# Reading a nanobody interface on an Mrr N-terminal domain

The starting design was a 122-residue nanobody (VHH) that used all three CDR loops to sit against the strands and adjoining loops of an Mrr N-terminal domain-containing protein from Desulfovibrio. Every structure and binding verdict here came from a computed prediction of the interface, not from measurement.

Target sequence: MKIPKFYDLMTPVLRVLENLGGTAPFEIIAEEIVESLEIPKEEACSLYKSCGAGATKIEHNVAYAAKYLCSYGVIEKVEPNVWTLTDKYEPGMVVTHENILDAAKERLMVRSKFGCGV

Starting nanobody: QVQLQESGGGLVQAGGSLRLSCAKSGRISYRLPTGWFRQAPGKEREFVAAIGGFNDITNYADSVKGRFTILRDKGMNTAYLQMNSLEPEDTAVYYCAAGYLISTRAEDYKFWGQGTQVTVSS

Predicted starting complex, target first:
Amino acid sequence: MKIPKFYDLMTPVLRVLENLGGTAPFEIIAEEIVESLEIPKEEACSLYKSCGAGATKIEHNVAYAAKYLCSYGVIEKVEPNVWTLTDKYEPGMVVTHENILDAAKERLMVRSKFGCGV
Amino acid sequence: QVQLQESGGGLVQAGGSLRLSCAKSGRISYRLPTGWFRQAPGKEREFVAAIGGFNDITNYADSVKGRFTILRDKGMNTAYLQMNSLEPEDTAVYYCAAGYLISTRAEDYKFWGQGTQVTVSS
């Protein structure tokens, strides 16, 4: 089983946030994704090659998914490492790579108070 | 910055009801989970109830299940604690809190109100 790419993680991030009441710290979101997708421990603990003792590959990919969701406007930061659903989000919503590309082409991507970077 | 203001405390007879309010203010405060905690004299602060900021996912302490209901009003950015069938053991200062995750632990909440006294007479 391979580590999901960020495009495959955008909707899972939304579902995890919804199940947690709409707001959560990033590390909790990443832990819930690992558990909910049944990612093998060996793959979940793989380090991102530039991080040393830092983020795992799955954490890196989740962060990138969150970045795009933020730019899309369906989540935002309440603190640098705390994400929340916005009023653009609808329960059960699916966000795809095509949705991001279409929004970017139409200049519908949003700015956030804390930015969208991790 | 998020600010919290409790109201609605007071004196009530056993078996009676009270409704506490927690008015929240500040940017993004309406999205944060809200919790209620209480502290009786000489005791540790204990969890009462919590509710999500986006949806109505709730959690209750076993000691209040069936008697207390936590509610929120998105439009007024206010959380409520409806307390029914009150017992003398419910006597405490009640605090509302807001944090970044629904939790039963006080240390997971970042913002706190000043508290409101609830006294239940026998």

Residues are numbered sequentially along each chain, not by an antibody scheme. The binder's CDR1 lay across the target's Thr23, Glu76 and Val78 and reached Asp87. CDR2 followed the target's helix end and loop from Glu18 to Gly22, with the binder's Phe54 resting on Leu85 and Tyr89. CDR3 covered the target's strands around Ala24 and Glu79. Each candidate was one mutation of the best design so far, the template, and was compared with it.

## 1. R31L

The binder's Arg31, in CDR1, formed salt bridges with the target's Glu76 and Asp87, packed on Thr84 and Thr86, and hydrogen-bonded to the Leu85 backbone. Its own backbone bonded to Thr23. The predicted binding call for R31L was a loss, and the complex could not be modelled reliably. Leucine has neither the charge nor the donors for this acidic patch, which probably explains the drop.

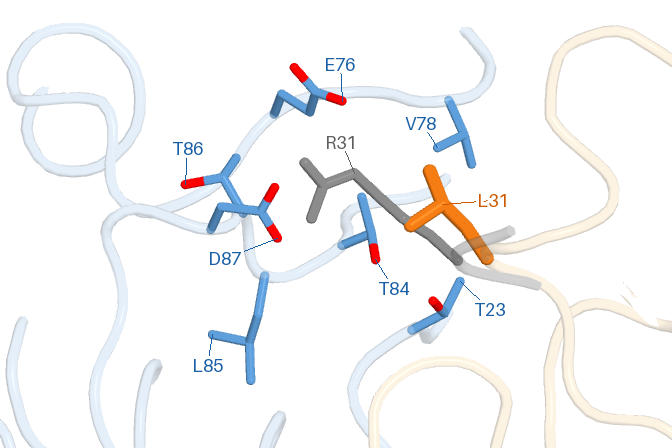
R31L beside the target's Glu76, Leu85 and Asp87, with the old side chain gray, the new one orange and target residues blue. These views use one predicted model apiece and draw its polar contacts as dashes; the description keeps to bonds found in a majority of the models.

## 2. L101T

Leu101, in the binder's CDR3, packed on the target's Ala24 and Pro25. Given L101T, the model expected diminished binding, and it found no convincing placement. Threonine is shorter and partly polar, so it probably covered this nonpolar surface poorly.

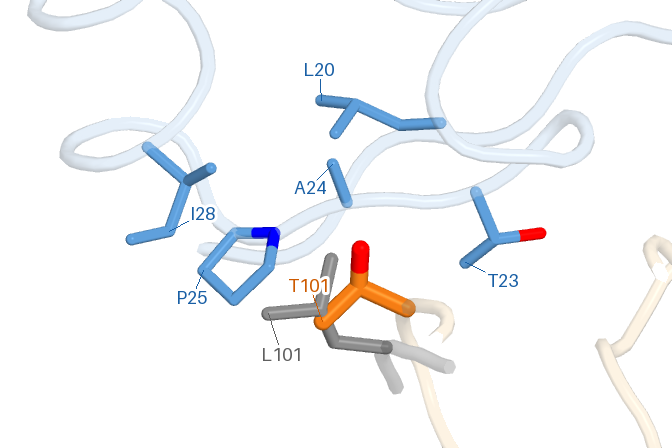
L101T with the target's Leu20, Ala24, Pro25 and Ile28.

## 3. Y100K

The neighbouring Tyr100 lay against the target's Val78, Glu79 and Val82 and hydrogen-bonded to Glu79. The predicted interface for Y100K was worse than the template's, with the docking uncertain. Lysine could in principle pair with the glutamate, but a flexible chain is probably a poor substitute for a ring lying over two valines.

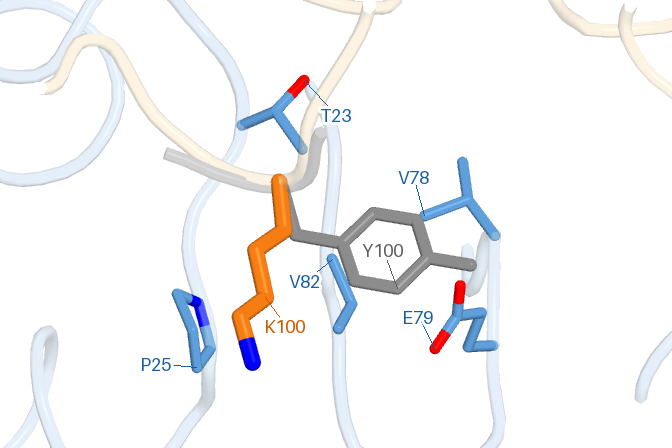
Y100K near the target's Val78, Glu79 and Val82.

## 4. Y100V

This candidate put valine in place of the same tyrosine, which spanned the target's Val78, Glu79 and Val82. With Y100V in the binder, predicted binding went down, and no dependable pose emerged. Hydrophobicity alone was apparently not enough, since valine lacks both the ring's reach and its hydroxyl.

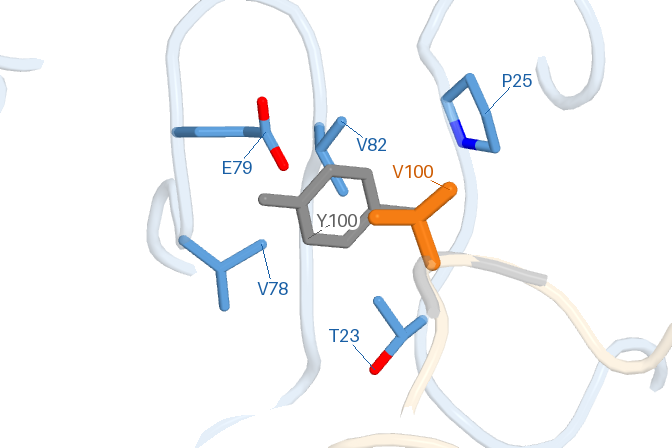
Y100V with the target's Val78, Glu79 and Val82.

## 5. N55D

In CDR2, the binder's Asn55 hydrogen-bonded to the backbone of the target's Glu18 and packed on Gly21. The computed call for N55D was a large loss, with no trustworthy model of the complex. The two side chains have nearly the same shape, so chemistry was the likely cause. An amide can donate to a backbone carbonyl, whereas a carboxylate cannot and would also bring negative charge near Glu18.

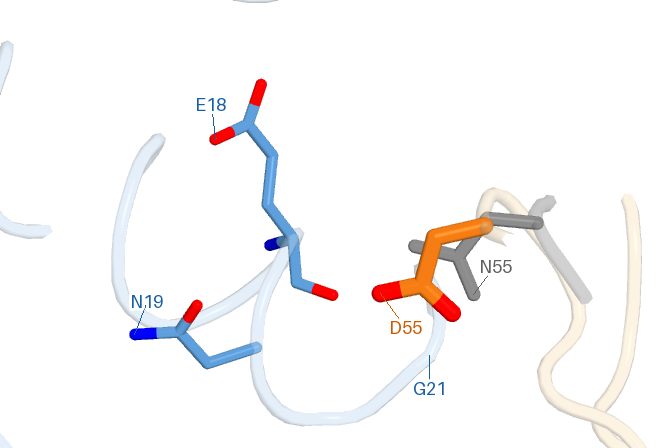
N55D beside the target's Glu18, Asn19 and Gly21.

## 6. R31M

Methionine replaced the binder's Arg31, which bridged the target's Glu76 and Asp87. Given R31M, weaker binding was expected, and the nanobody's position was left unresolved. Methionine mimics arginine's long, flexible stem, so the result suggests that the charged tip mattered.

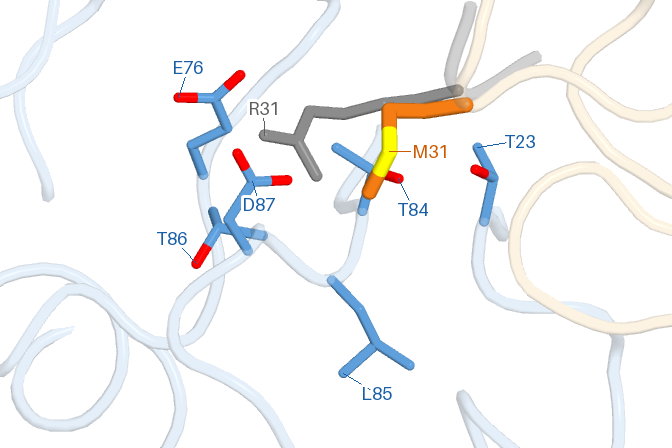
R31M with the target's Glu76, Thr84, Thr86 and Asp87.

## 7. R31F

Phenylalanine came next at the binder's position 31, where arginine met both target acids and packed on Thr84 and Thr86. The modelled interface for R31F was far worse than the template's and had no reliable geometry. A rigid ring would lose the same polar contacts as leucine and methionine, and may also have been harder to accommodate.

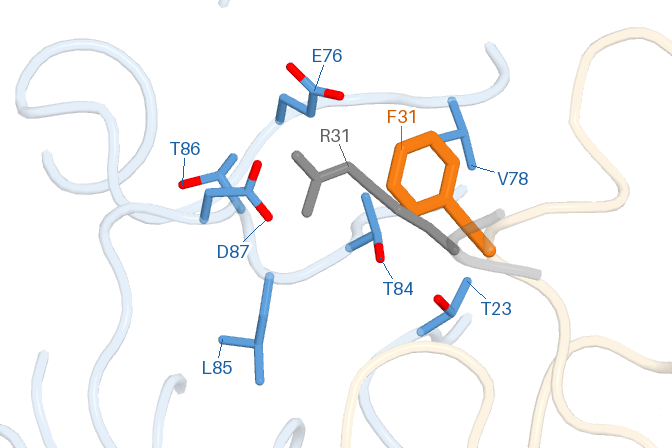
R31F among the target's Glu76, Thr84, Thr86 and Asp87.

## 8. L32W

The binder's Leu32, also in CDR1, packed on the target's Val78. With L32W, predicted binding fell sharply, and no credible pose was found. The indole may have been too large for a spot where the binder's Ile28 and Tyr100 already converged on the same valine.

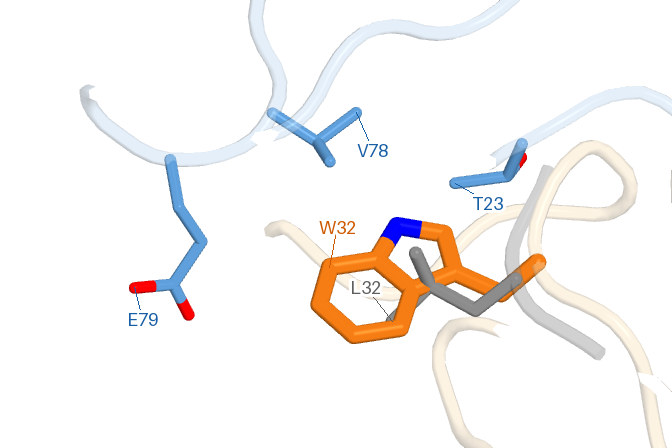
L32W near the target's Thr23, Val78 and Glu79.

## 9. G52Q

Gly52, in the binder's CDR2, only grazed the target's Gly21. The predicted call for G52Q was a large loss, and the binding mode was uncertain. The two backbones ran close together here, probably leaving too little room for a long polar side chain.

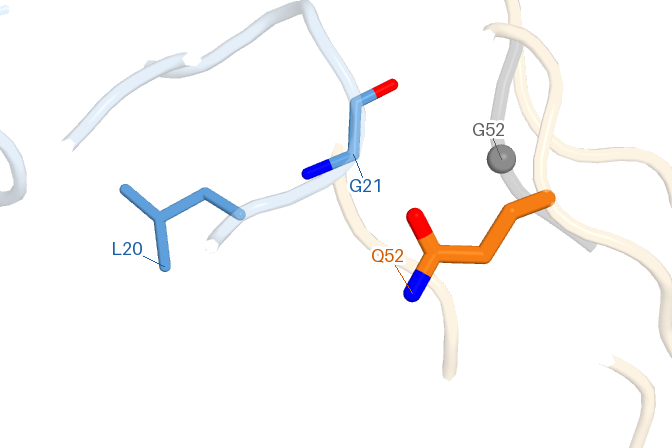
G52Q opposite the target's Leu20 and Gly21.

## 10. P33V

The binder's Pro33, in CDR1, rested on the target's Thr23. Given P33V, the model expected greatly diminished binding and could not settle on a placement. One packing contact hardly explains so large a change. Proline's restraint on the backbone may have helped shape the loop carrying Arg31.

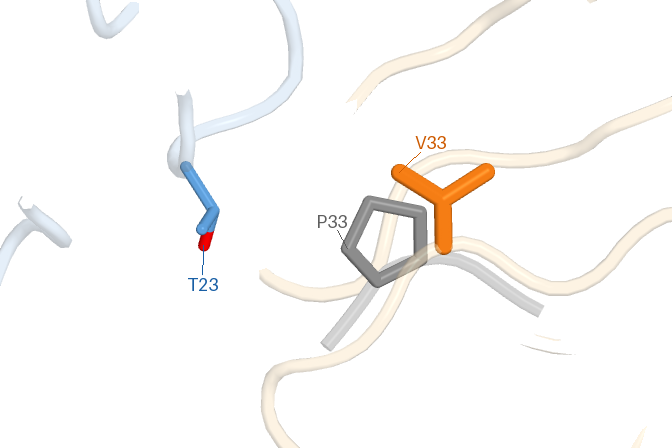
P33V against the target's Thr23.

## 11. R27M

Arg27, in the binder's CDR1, sat near a like charge, the target's Lys113. The predicted interface for R27M was about equal to the template's, so the mutation was not kept. Met27 made only glancing contact with Lys113, and the binder's Leu101 picked up packing on the target's Leu20. Any repulsion was probably mild, as it often is between flexible side chains open to water.

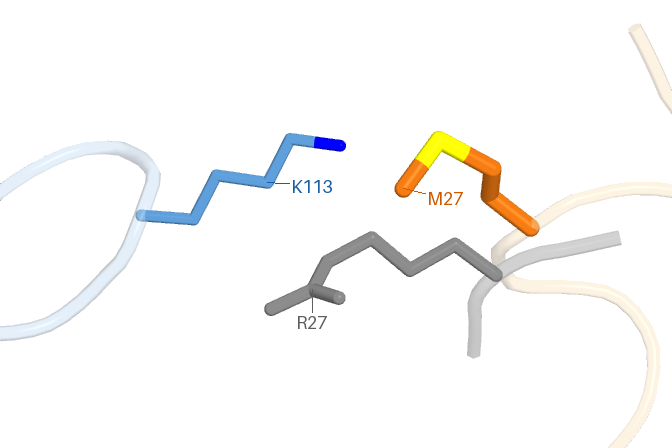
R27M beside the target's Lys113.

## 12. I28R

The binder's Ile28, in CDR1, packed on the target's Val78. With I28R, predicted binding stayed about where it was, and the template stood. Arg28 kept the Val78 contact while adding packing and a salt bridge to the target's Glu76. The cost of ordering and desolvating the arginine may have offset these additions.

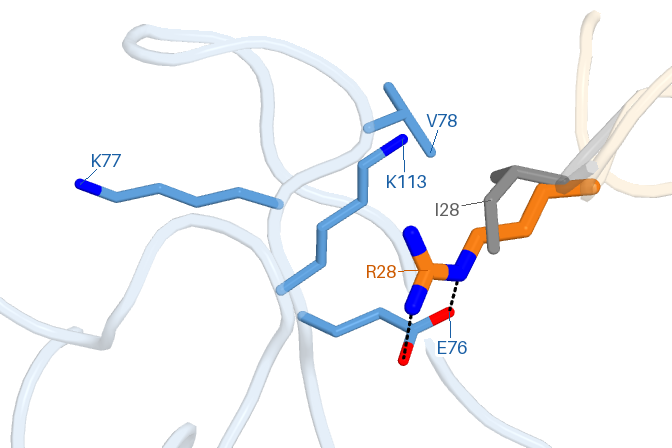
I28R with the target's Glu76, Lys77 and Val78.

## 13. Y100W

Tryptophan replaced the binder's Tyr100, which packed on the target's Val78 and Val82 and bonded to Glu79. The computed call for Y100W was a large loss, without a dependable pose. Taken with lysine and valine, this suggests that the site suited tyrosine's particular combination of a single ring and a terminal hydroxyl.

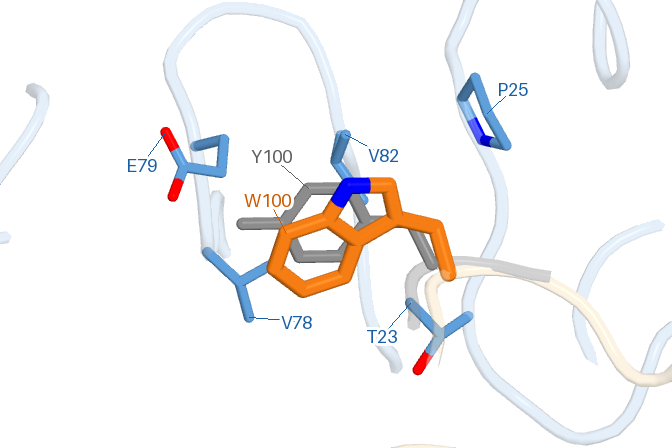
Y100W over the target's Val78, Glu79 and Val82.

## 14. G53S

Gly53, in the binder's CDR2, made a backbone-to-backbone hydrogen bond with the target's Gly21. Given G53S, the model expected improved binding, and this candidate became the template. Ser53 kept that bond and added hydrogen bonds to the Gly21 backbone and to Thr23. Elsewhere, the binder's Arg31 gained packing on Val78, and Leu101 on Leu20. A small hydroxyl seemed able to reach nearby polar groups without pushing the chains apart.

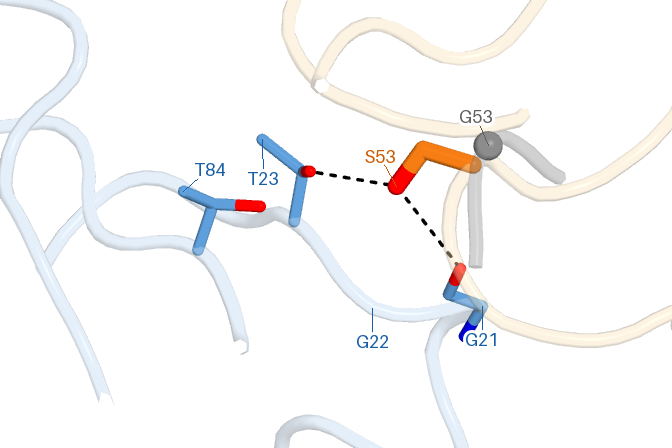
G53S beside the target's Gly21, Gly22 and Thr23.

## 15. I28K

On the template carrying G53S, lysine replaced the binder's Ile28, which packed on the target's Val78. The predicted interface for I28K was better than the template's, and the mutation was carried forward. Lys28 formed a salt bridge with the target's Glu76 and still packed on Val78, plausibly serving the acid with its tip and the valine with its stem. Arginine had made similar contacts without a gain, so contacts alone do not explain the difference. The two were also tested on different templates.

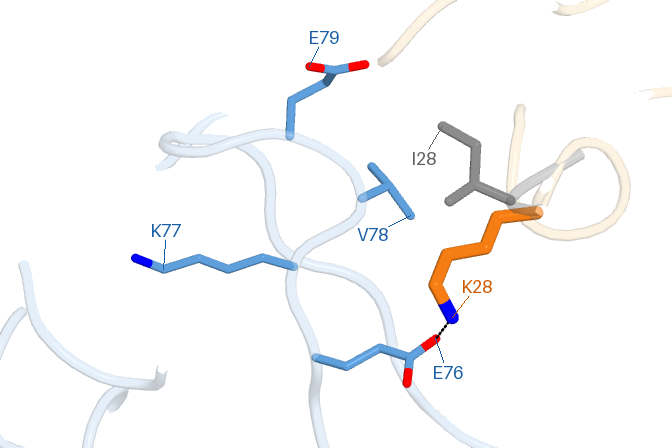
I28K with the target's Glu76, Lys77 and Val78.

## 16. S53G

This candidate returned the binder's Ser53, bonded to the target's Gly21 and Thr23, to glycine while retaining Lys28. With S53G, predicted binding went down, so the serine stayed. Gly53 made only the backbone bond to Gly21. The binder also lost the packing of Arg31 on Val78, Pro33 on Thr23 and Phe54 on Pro91. Serine had now helped on two backgrounds, perhaps by steadying the surrounding interface.

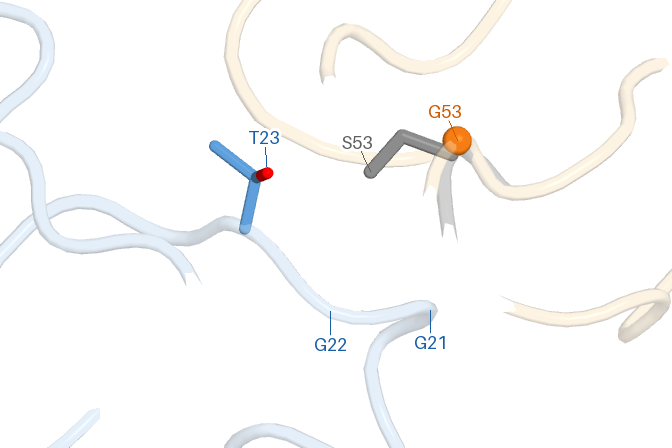
S53G near the target's Gly21, Gly22 and Thr23.

## 17. G52A

Alanine replaced the binder's Gly52, which was only lightly in touch with the target's Gly21. The predicted call for G52A was a gain, and it joined G53S and I28K in the template. Ala52 packed on Gly21, and the binder's Lys28 gained packing on Glu76. In exchange, Ser53 lost its backbone-to-backbone bond with Gly21, Asn55 its packing on Gly21, and Pro33 its packing on Thr23. A methyl group probably filled a gap too small for glutamine, though the mixed contact changes leave that explanation tentative.

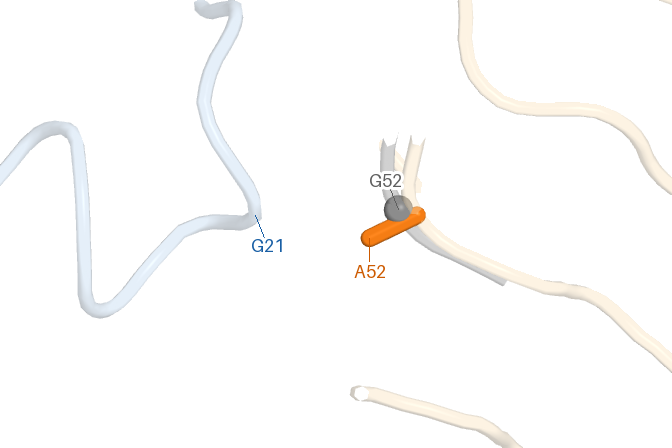
G52A facing the target's Gly21.

## 18. L101W

By this stage, the binder's Leu101 packed on the target's Leu20, Ala24 and Ile28. Given L101W, much weaker binding was expected, and the complex had no reliable arrangement. Since threonine had also done worse, this nonpolar patch seemed to suit a medium-sized aliphatic side chain, with tryptophan probably too bulky.

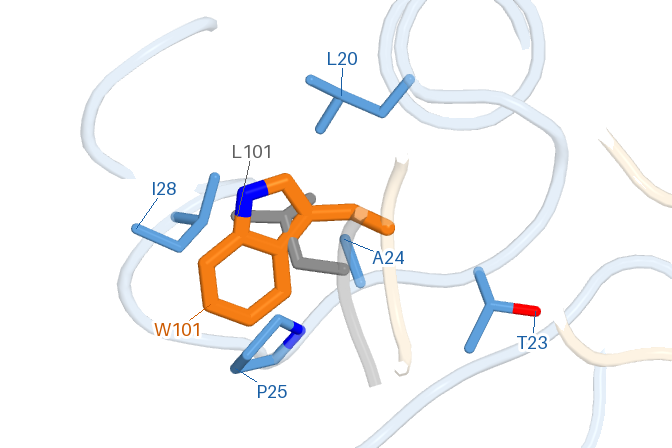
L101W with the target's Leu20, Ala24 and Ile28.

## 19. R31G

Glycine replaced the binder's Arg31, which still bridged the target's Glu76 and Asp87, bonded to Thr23 and Leu85, and packed on Val78, Thr84 and Thr86. The modelled interface for R31G was far worse than the template's, and the arginine was retained. Gly31 kept only the backbone bond to Thr23.

The binder's Lys28 traded its Glu76 salt bridge for a bond to the Lys77 backbone, and Phe54 lost its bond to Gly21 and its packing on Gly22. New packing by the binder's Tyr30 on Asp87 and Leu32 on Thr23 did not compensate. The arginine side chain therefore seemed to help hold both CDR1 and CDR2 in register.

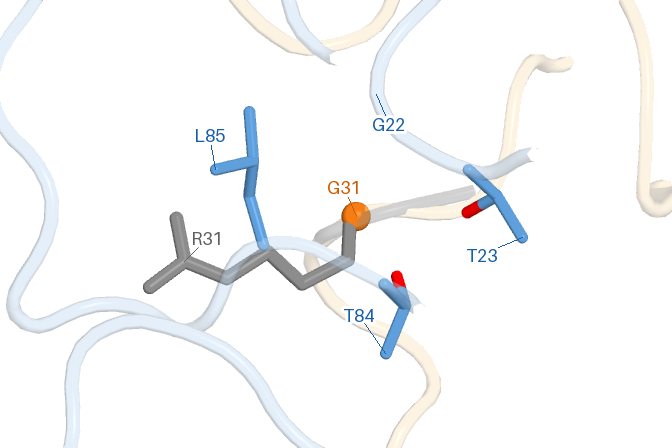
R31G with the target's Gly22, Thr23, Thr84 and Leu85, showing the old binder laid onto the new pose.

## The final design and what the target wants

The best design overall was candidate 17, carrying I28K+G52A+G53S. It was predicted to bind far better than the start, although confidence in its modelled interface was only moderate.

Final nanobody: QVQLQESGGGLVQAGGSLRLSCAKSGRKSYRLPTGWFRQAPGKEREFVAAIASFNDITNYADSVKGRFTILRDKGMNTAYLQMNSLEPEDTAVYYCAAGYLISTRAEDYKFWGQGTQVTVSS

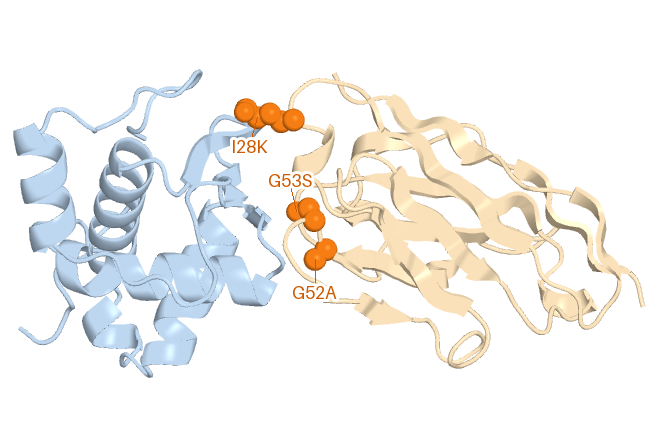
The whole final complex, with the target pale blue, the binder pale orange and the side chains that differ from the start as orange spheres.

In CDR1, the predictions favored positive charge facing the target's Glu76 and Asp87. The binder's Arg31 outperformed all four uncharged replacements, and Lys28 added a second partner for Glu76. Leu32 and Pro33 were better left alone than changed to tryptophan and valine, while removing the charge at position 27 made little difference.

In CDR2, they favored small side chains against the target's Gly21 loop: alanine at binder position 52 and serine at 53, although Ser53 was not among the final model's clear contacts. Asn55 supplied a donor for the target's Glu18 backbone. Phe54 packed on the target's Leu85, Tyr89 and Pro91, but was never varied.

In CDR3, they favored Tyr100 over the target's Val78, Glu79 and Val82, and Leu101 on its Leu20, Ala24 and Ile28. Across the binder, the changes to avoid were loss of Arg31, an acid at 55, shorter side chains at 100 or 101, lysine at 100, and extra bulk such as glutamine at 52 or tryptophan at 32, 100 or 101.